The binder covered a patch of beta strands and connecting loops on a MORN repeat variant from Paenibacillus. This surface mixes aromatic rings, which can shelter nonpolar side chains, with acidic groups and glycine-containing loops that offer partners for polar ones.

Target sequence: MEEINILSKEEVLLNGLEFTGDVCFDGDYGDQIFDKSIEDGGNPVTGLVYEKYRNGNLAHYCYYVDGVPDGAYVTYYADGKIEGFKRMRNGAIAGKSISWFKNGEIRSTSVS

Starting minibinder, 73 residues: MTKKEAIEEIREIFKDDDKDLTMYEKLEKIAAAVRLMDAAGISKKMIKKFIKNMNKKNYKKDLEKLLEEILNQ

The predicted pose of the binder on its target:
């Protein structure tokens, strides 16, 4: 199986920026994330960004370069088990994708 | 493509599903919608109004009204 690099939840929560609604979608196609709108002088985000479920568990994370997904995109079920992995490059899926059932068994794999 | 065709395709993109969208999923859908609007000749002003609506947590509340406004321009 091709190696996938998934950050620990501790690393994500320690090093990432939590998406809380202060991030906005902008750019010519509305497909970049910015720290505020371009009109208001915002800059595209570079770094790790994550969201949490209401119960406090990590819901997903992705790395962004100049506001565009570029790296591992990882999702979790609300109970904390991994749901999915996608390799992102320049805003598109480019590489390995895996999804899992809640019981931890692999649901699907693909390569883009 | 016509405005009507573009708006109908955009409605399909944002067709309600069973879960909340992640940031990536939302970015993907916004990009697809804006490209359809651009191909249909919809004004940059209306495209920016659409993008601004998508930044709202409750963006679905006003989405259909906005699409109808775009269609009637």

All structures and binding effects described here are computational predictions, with no experimental measurement behind them. The starting design could not be placed reliably on the target. Each variant was built on the incumbent, the best design up to that point, and compared with it. Mutations always refer to the binder.

## Variant 1: L27Y

L27Y, in helix 2, was predicted to be neutral. The tyrosine lay against target F25, D31 and P69, whereas the leucine had no dependable placement. These contacts brought no overall advantage, and the starting design remained the incumbent.

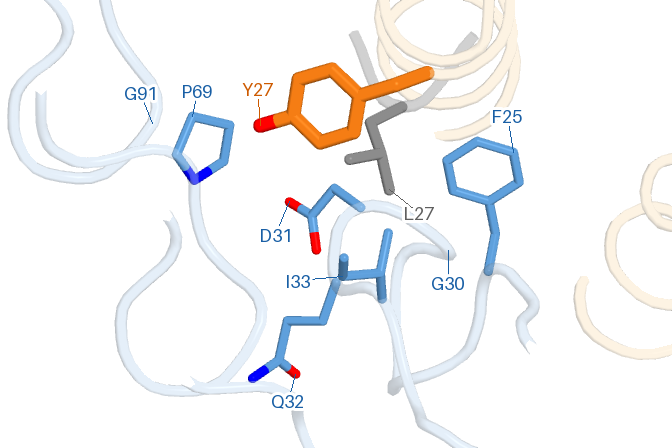
L27Y near target F25, D31 and P69, with the old side chain in gray, the new one in orange and target residues in blue. Only one of the repeated predictions is pictured each time, with dashes for its possible hydrogen bonds; the text goes by what most predictions agree on, which may be fewer bonds.

## Variant 2: A31V+N55F

A31V+N55F underperformed in silico. The mutations added nonpolar bulk to helices 2 and 3, respectively. Neither this variant nor the incumbent settled into a trustworthy pose, so contacts could not explain the decline. Both mutations were dropped.

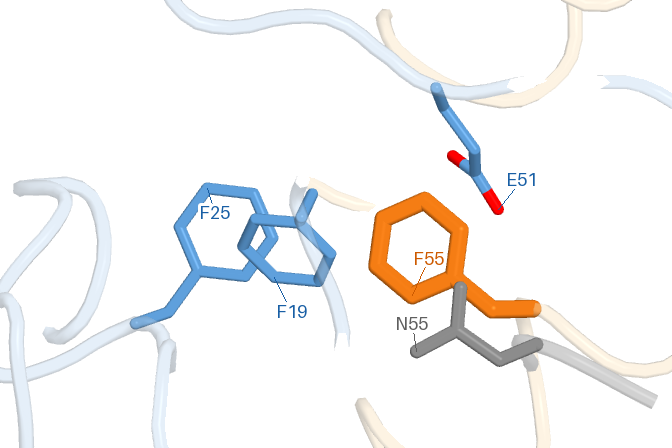
N55F near target F19, F25 and E51, with the old binder superimposed on the new pose.

## Variant 3: K26I

K26I was expected to enhance affinity. The previously uncertain binder now had a defined position, with this helix 2 isoleucine against target F25. Replacing a charged, flexible lysine with a nonpolar side chain plausibly made the helix a better partner for that ring. The variant became the incumbent.

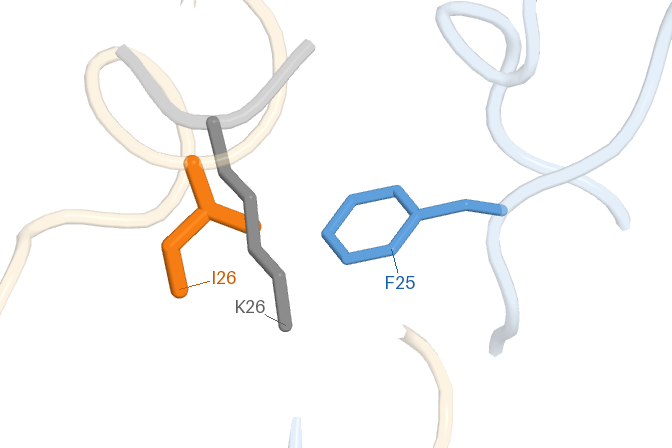
K26I beside target F25.

## Variant 4: L21I+Y24R+I51V+N55H

Predicted binding was sharply reduced by L21I+Y24R+I51V+N55H. In the incumbent, loop residue L21 had only grazed target E51, while Y24 in helix 2 lay against target Y73 and M88. In helix 3, I51 covered target G30, and N55 touched target C24 and F25 and hydrogen-bonded to the F25 backbone.

The variant no longer docked reliably and was discarded. With packing and hydrogen-bonding groups altered together, no single mutation could be blamed.

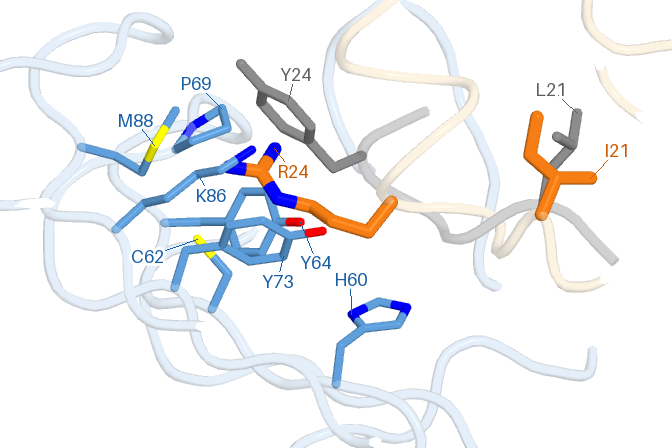
Y24R and L21I, with target H60, Y64, Y73 and M88 among the residues shown.

## Variant 5: T22L

T22L left predicted binding unchanged. In the loop before helix 2, the threonine had touched target H60 and hydrogen-bonded to target Y73. Leucine, which has no hydroxyl, rested on target E51, Y53 and A59 instead. Binder M23 also lost its contacts with target V49 and H60, including a backbone hydrogen bond to the latter. Gains and losses apparently balanced, and the incumbent stayed.

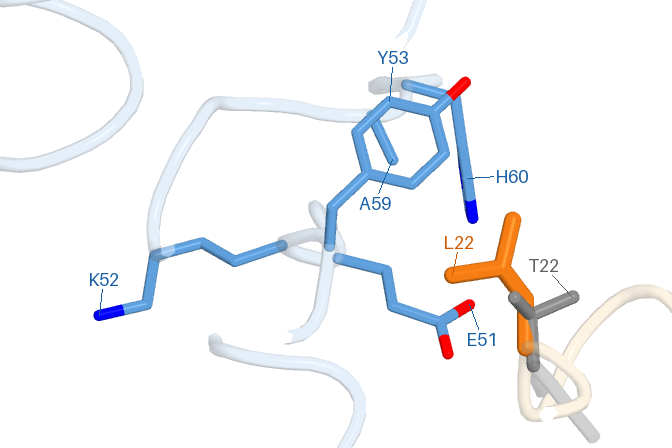
T22L near target E51, Y53, A59 and H60, with the old binder superimposed on the new pose.

## Variant 6: T22L+A31S

T22L+A31S outperformed the incumbent in silico. Leucine again moved to target E51, Y53 and A59, and binder M23 again left target V49 and H60. In helix 2, serine kept the alanine's contact with target D31 and added a hydrogen bond to it. Binder M23 gained packing against target E51, while binder Y24 reached target F19 and bonded to E51 through its own backbone.

Because T22L alone had been neutral, the serine seemed to matter in this background, though possibly through the wider rearrangement more than its own bond. Both mutations were carried forward.

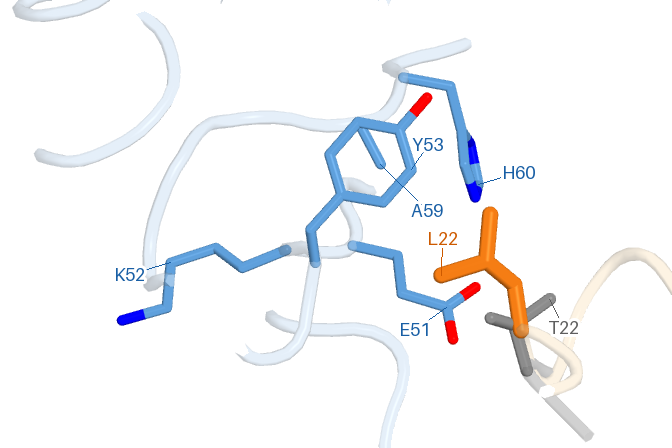
T22L from the double mutant near target E51, Y53 and A59, with the old binder overlaid on the new pose.

## Variant 7: M23R

M23R was predicted to be beneficial. Near the start of helix 2, methionine had contacted target F19, F25 and E51. Arginine retained both aromatic contacts and the bond from its backbone to E51. It also extended over target T20 and G21 and hydrogen-bonded to the backbone of target T20 and V23.

Arginine probably suited this site because its long stem can lie along rings while its tip donates hydrogen bonds to backbone carbonyls. This became the new incumbent.

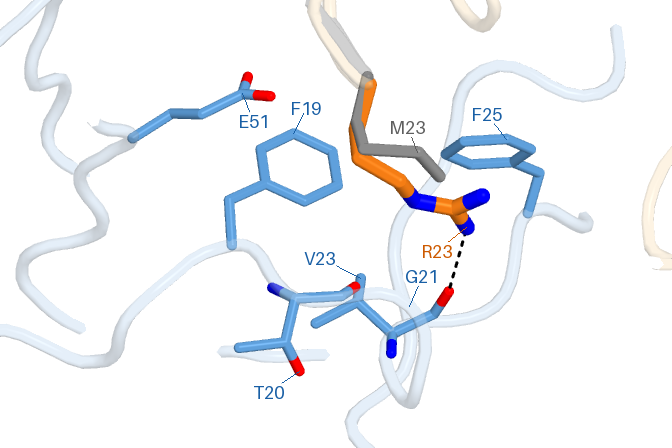
M23R among target F19, T20, G21, V23, F25 and E51.

## Variant 8: L22K+L27F

L22K+L27F was expected to reduce affinity substantially. Lysine at 22 kept target Y53 and formed a salt bridge with target E83, but gave up the leucine's contacts with E51 and A59. Phenylalanine at 27 kept target F25 and D31 while exchanging F19 for P69.

Elsewhere, binder Y24 reached target T75 and binder D38 bonded to target Y29, but binder R23 lost its hold on target G21 and the T20 and V23 backbone. That disruption may have outweighed the new contacts, although either mutation could have caused it. Neither was kept.

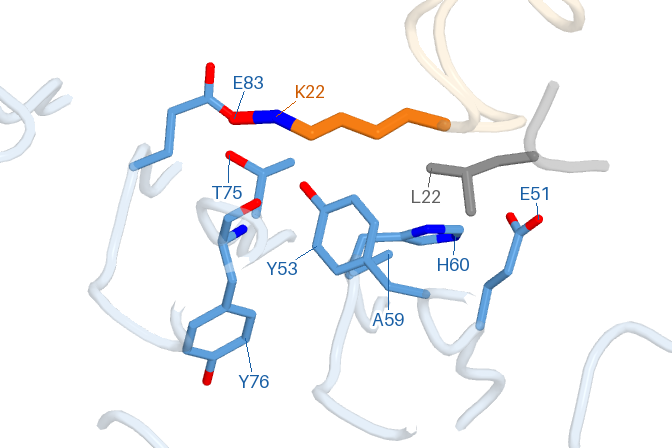
L22K near target E51, Y53, A59 and E83.

## Variant 9: R35Y

R35Y was predicted to be deleterious. The helix 2 arginine had lain against target Y29 and formed a salt bridge with target D31, whereas tyrosine made no lasting contact. Binder S31 also lost its hydrogen bond to target D31, and binder R23 slipped from target T20 and G21.

Binder I26 and I51 gained contacts with target F25 and Y29, respectively, without compensating. The rigid ring seemed a poor substitute for a flexible cation beside this aromatic and acidic loop, and R35 stayed.

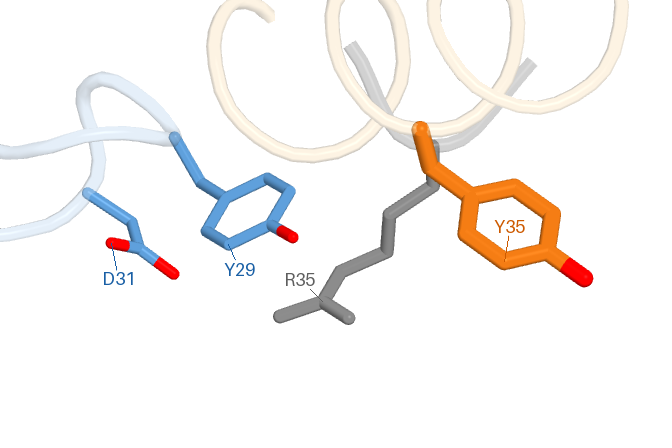
R35Y beside target Y29 and D31.

## Variant 10: Y24V+V34A

Predicted binding improved with Y24V+V34A, which made both helix 2 side chains smaller. Valine at 24 gave up target Y73 but kept F19, H60 and the bond from its backbone to E51. Alanine at 34 still touched target Y29, which now also accepted packing from binder I51 and shared a hydrogen bond with binder D38.

Less bulk may have let the helices seat more comfortably, though the individual effects were not separated. The pair entered the incumbent.

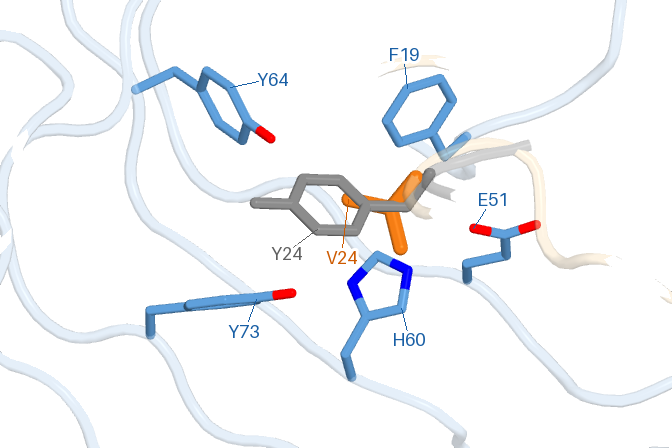
Y24V with target F19, E51, H60, Y64 and Y73.

## Variant 11: L21I+L27M+K44R+N58D

The combination L21I+L27M+K44R+N58D was expected to enhance affinity. Loop positions 21 and 58 had no persistent target contact before or after, and methionine at 27 touched target F25 and D31 just as leucine had. In helix 3, arginine replaced an unengaged lysine at 44 and reached target D28, adding packing, a salt bridge and a hydrogen bond to its backbone. The backbone of binder K19 also bonded to target R54.

Pairing arginine with an exposed aspartate offered a plausible explanation, but K44R was not tested alone. All four mutations were carried forward.

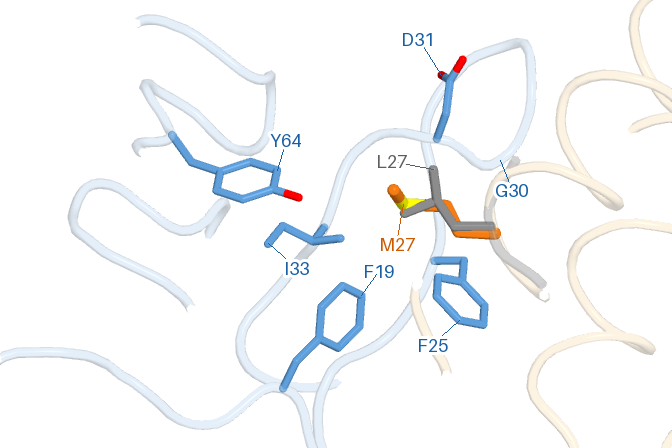
L27M near target F19, F25, D31 and I33.

## Variant 12: D38E

D38E made no appreciable difference to predicted binding. Like aspartate, the longer glutamate at this helix 2 position touched target Y29 and hydrogen-bonded to it. Either carboxylate could apparently serve the tyrosine, and the incumbent kept D38.

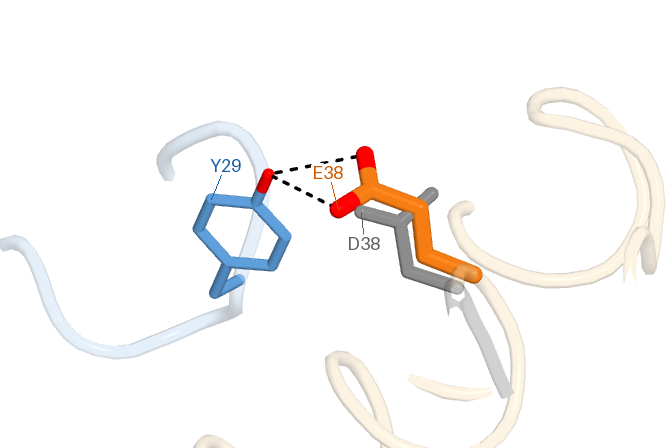
D38E beside target Y29.

## Variant 13: S31A+D38E

S31A+D38E was predicted to be neutral. Glutamate again preserved the interactions with target Y29. Alanine still touched target D31 but could not make the serine's hydrogen bond, and binder R35 lost its salt bridge to the same aspartate. These polar links seemed dispensable here, perhaps because water can satisfy an exposed carboxylate. The incumbent was retained.

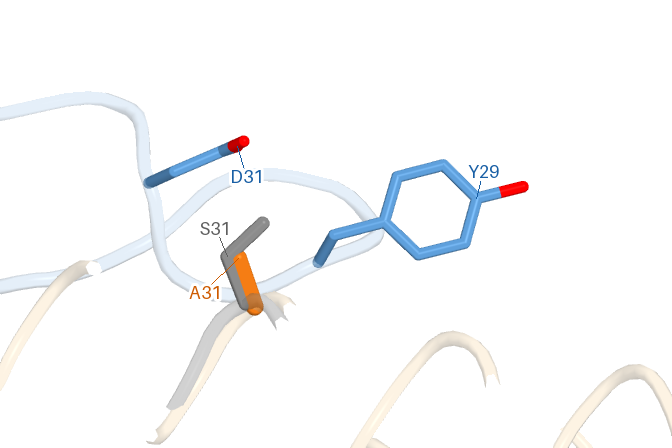
S31A from the double mutant beside target Y29 and D31.

## Variant 14: M27I+A34L

M27I+A34L underperformed by a wide margin in silico. Isoleucine at 27 kept target F25 but traded D31 for F19, while leucine at 34 remained on target Y29. Binder R23 and I26 both lost target F25, and binder I30 lost target G30. New contacts from binder S31 to the target Y29 backbone and from binder M54 to F25 did not make up for this.

Branching at 27, extra bulk at 34, or both may have displaced helix 2. The variant was set aside.

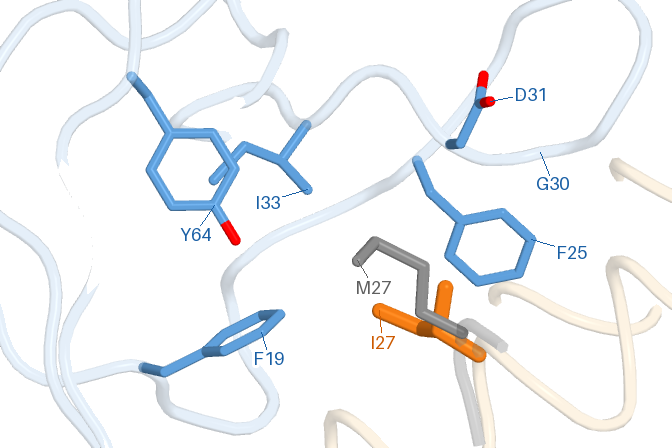
M27I near target F19, F25, G30 and D31.

## Variant 15: S31A

With S31A alone, predicted binding was unchanged. Alanine stayed against target D31, which again lost the hydrogen bond from position 31 and the salt bridge from binder R35. Binder M27 gained contacts with target F19 and I33, possibly offsetting those losses. Whatever serine had contributed earlier, its hydroxyl was not required in this background. The incumbent stood.

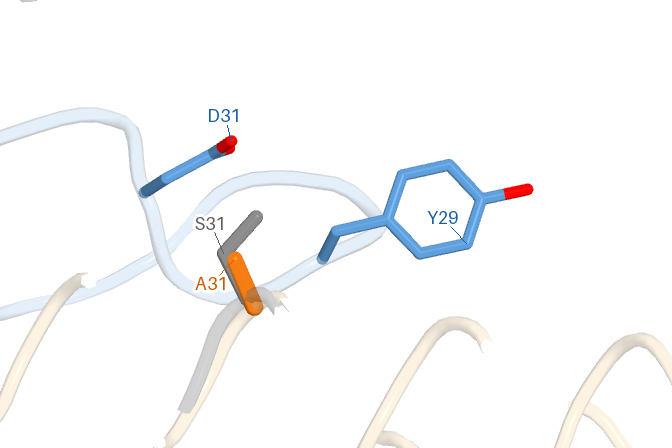
S31A with target Y29 and D31.

## Variant 16: N55V

N55V was predicted to be strongly deleterious. The helix 3 asparagine had touched target C24 and F25 and hydrogen-bonded to the F25 backbone. Valine kept only the packing against F25. The effect spread to helix 2, where binder R23 lost target G21 and F25 and binder V24 lost target F19.

An amide can satisfy an exposed backbone group on a strand, which valine cannot, and this bond probably helped hold the binder in register. N55 was retained.

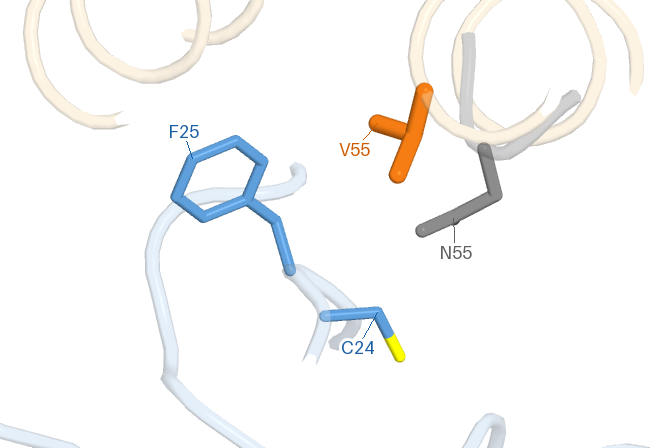
N55V beside target C24 and F25.

## Variant 17: I26F

I26F performed on a par with the incumbent in silico. Phenylalanine only brushed target F25, where isoleucine had rested against it, and binder N55 lost contact with target C24. The position apparently tolerated another nonpolar residue but gained nothing from a ring, so I26 stayed.

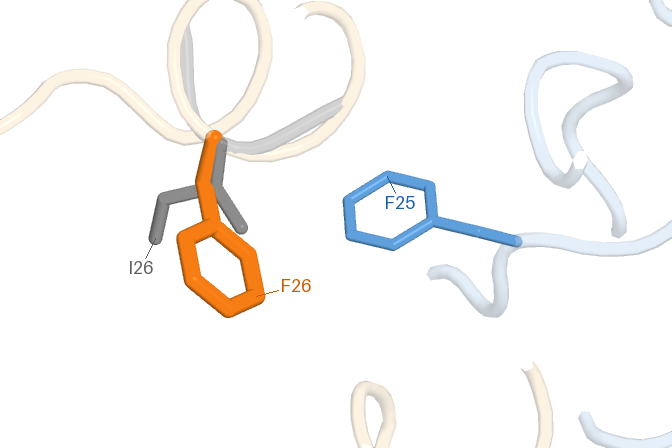
I26F next to target F25.

## Variant 18: R23H+M54Q

Predicted binding was reduced by R23H+M54Q. Histidine kept target F19, T20, G21 and E51, and added hydrogen bonds to E51 and the G21 backbone. However, it lacked the arginine's contact with target F25 and its bond to the target V23 backbone. In helix 3, glutamine lost the methionine's slight contact with F25, and binder I26 also left that ring.

Poorer coverage of F25 may explain the decline, but the mutations could not be judged separately. Both were dropped.

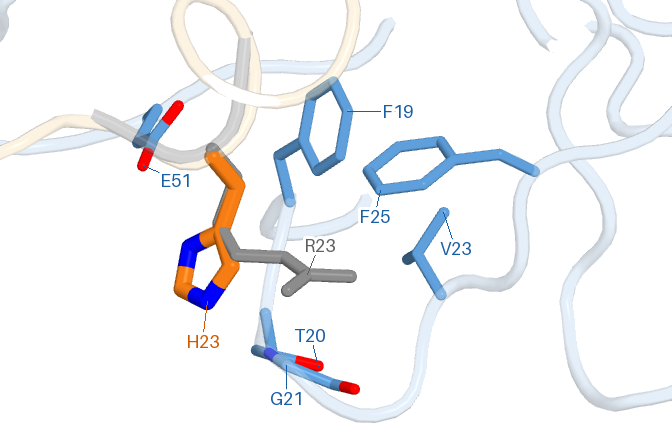
R23H among target F19, T20, G21, V23, F25 and E51.

## Variant 19: E28M+I30V

E28M+I30V, both in helix 2, was predicted to be neutral. Glutamate had only skimmed target Y73, and methionine found no stable partner. Valine at 30 kept target F25 but no longer reached G30. Binder M27 gained target I33 and binder M54 gained F25, while binder R23 lost target G21 and F25 and binder V24 lost F19. The contacts did not clearly explain why these losses were tolerated. The incumbent was unchanged.

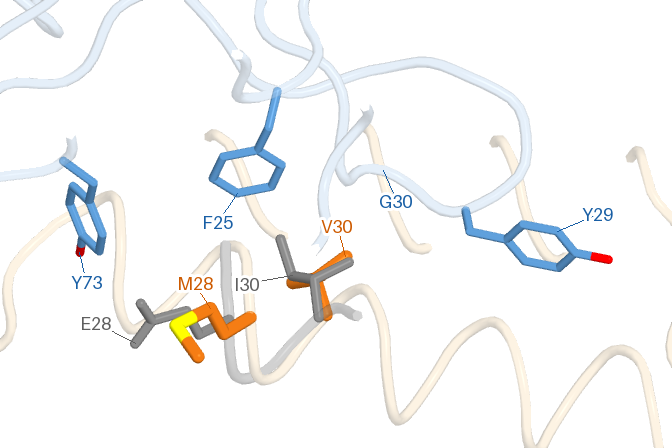
I30V and E28M with target F25, Y29, G30 and Y73.

## The final design

Variant 11 was the best design overall, carrying L21I+T22L+M23R+Y24V+K26I+L27M+A31S+V34A+K44R+N58D. It far outperformed the starting design in silico, and its interface was predicted with confidence.

Final sequence: MTKKEAIEEIREIFKDDDKDILRVEIMEKISAAARLMDAAGISRKMIKKFIKNMNKKDYKKDLEKLLEEILNQ

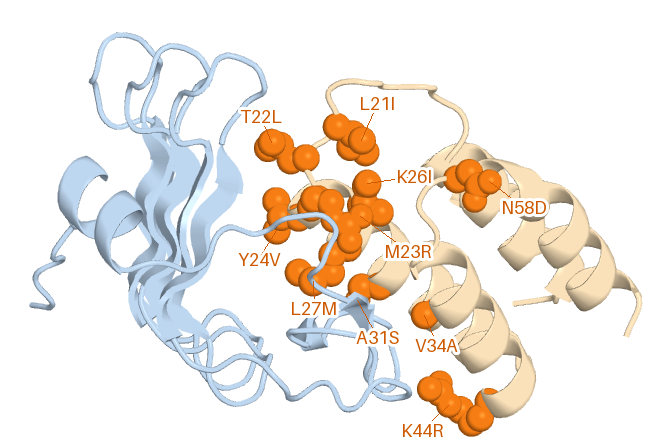
The final complex, with the target in pale blue, the binder in pale orange and side chains that differ from the start as orange spheres.

## What the predictions favor on this target

The predictions favored a nonpolar face on helix 2 around target F25, formed by binder I26, M27, I30 and the stem of R23. Nearby, binder V24 covered target F19 and H60, and L22 covered target E51, Y53 and A59. The best-supported polar choices were arginine at 23, which reached the target loop backbone, and asparagine at 55, which bonded to the backbone of target F25.

Around target Y29, the favored arrangement had a small residue at binder position 34, arginine at 35, either acid at 38 and isoleucine at 51. Position 31 accepted serine or alanine. At the rim, binder R44, D20 and K52 formed salt bridges with target D28, R54 and E39, respectively, though none was tested in isolation.

The clearest changes to avoid were valine at 55 and tyrosine at 35. The pairs L22K+L27F, M27I+A34L and R23H+M54Q were also disfavored, as was every variant that replaced N55. Overall, the predictions favored moderately sized nonpolar side chains on the target's rings and well-placed hydrogen bonds to its backbone, while added aromatic bulk brought no gain.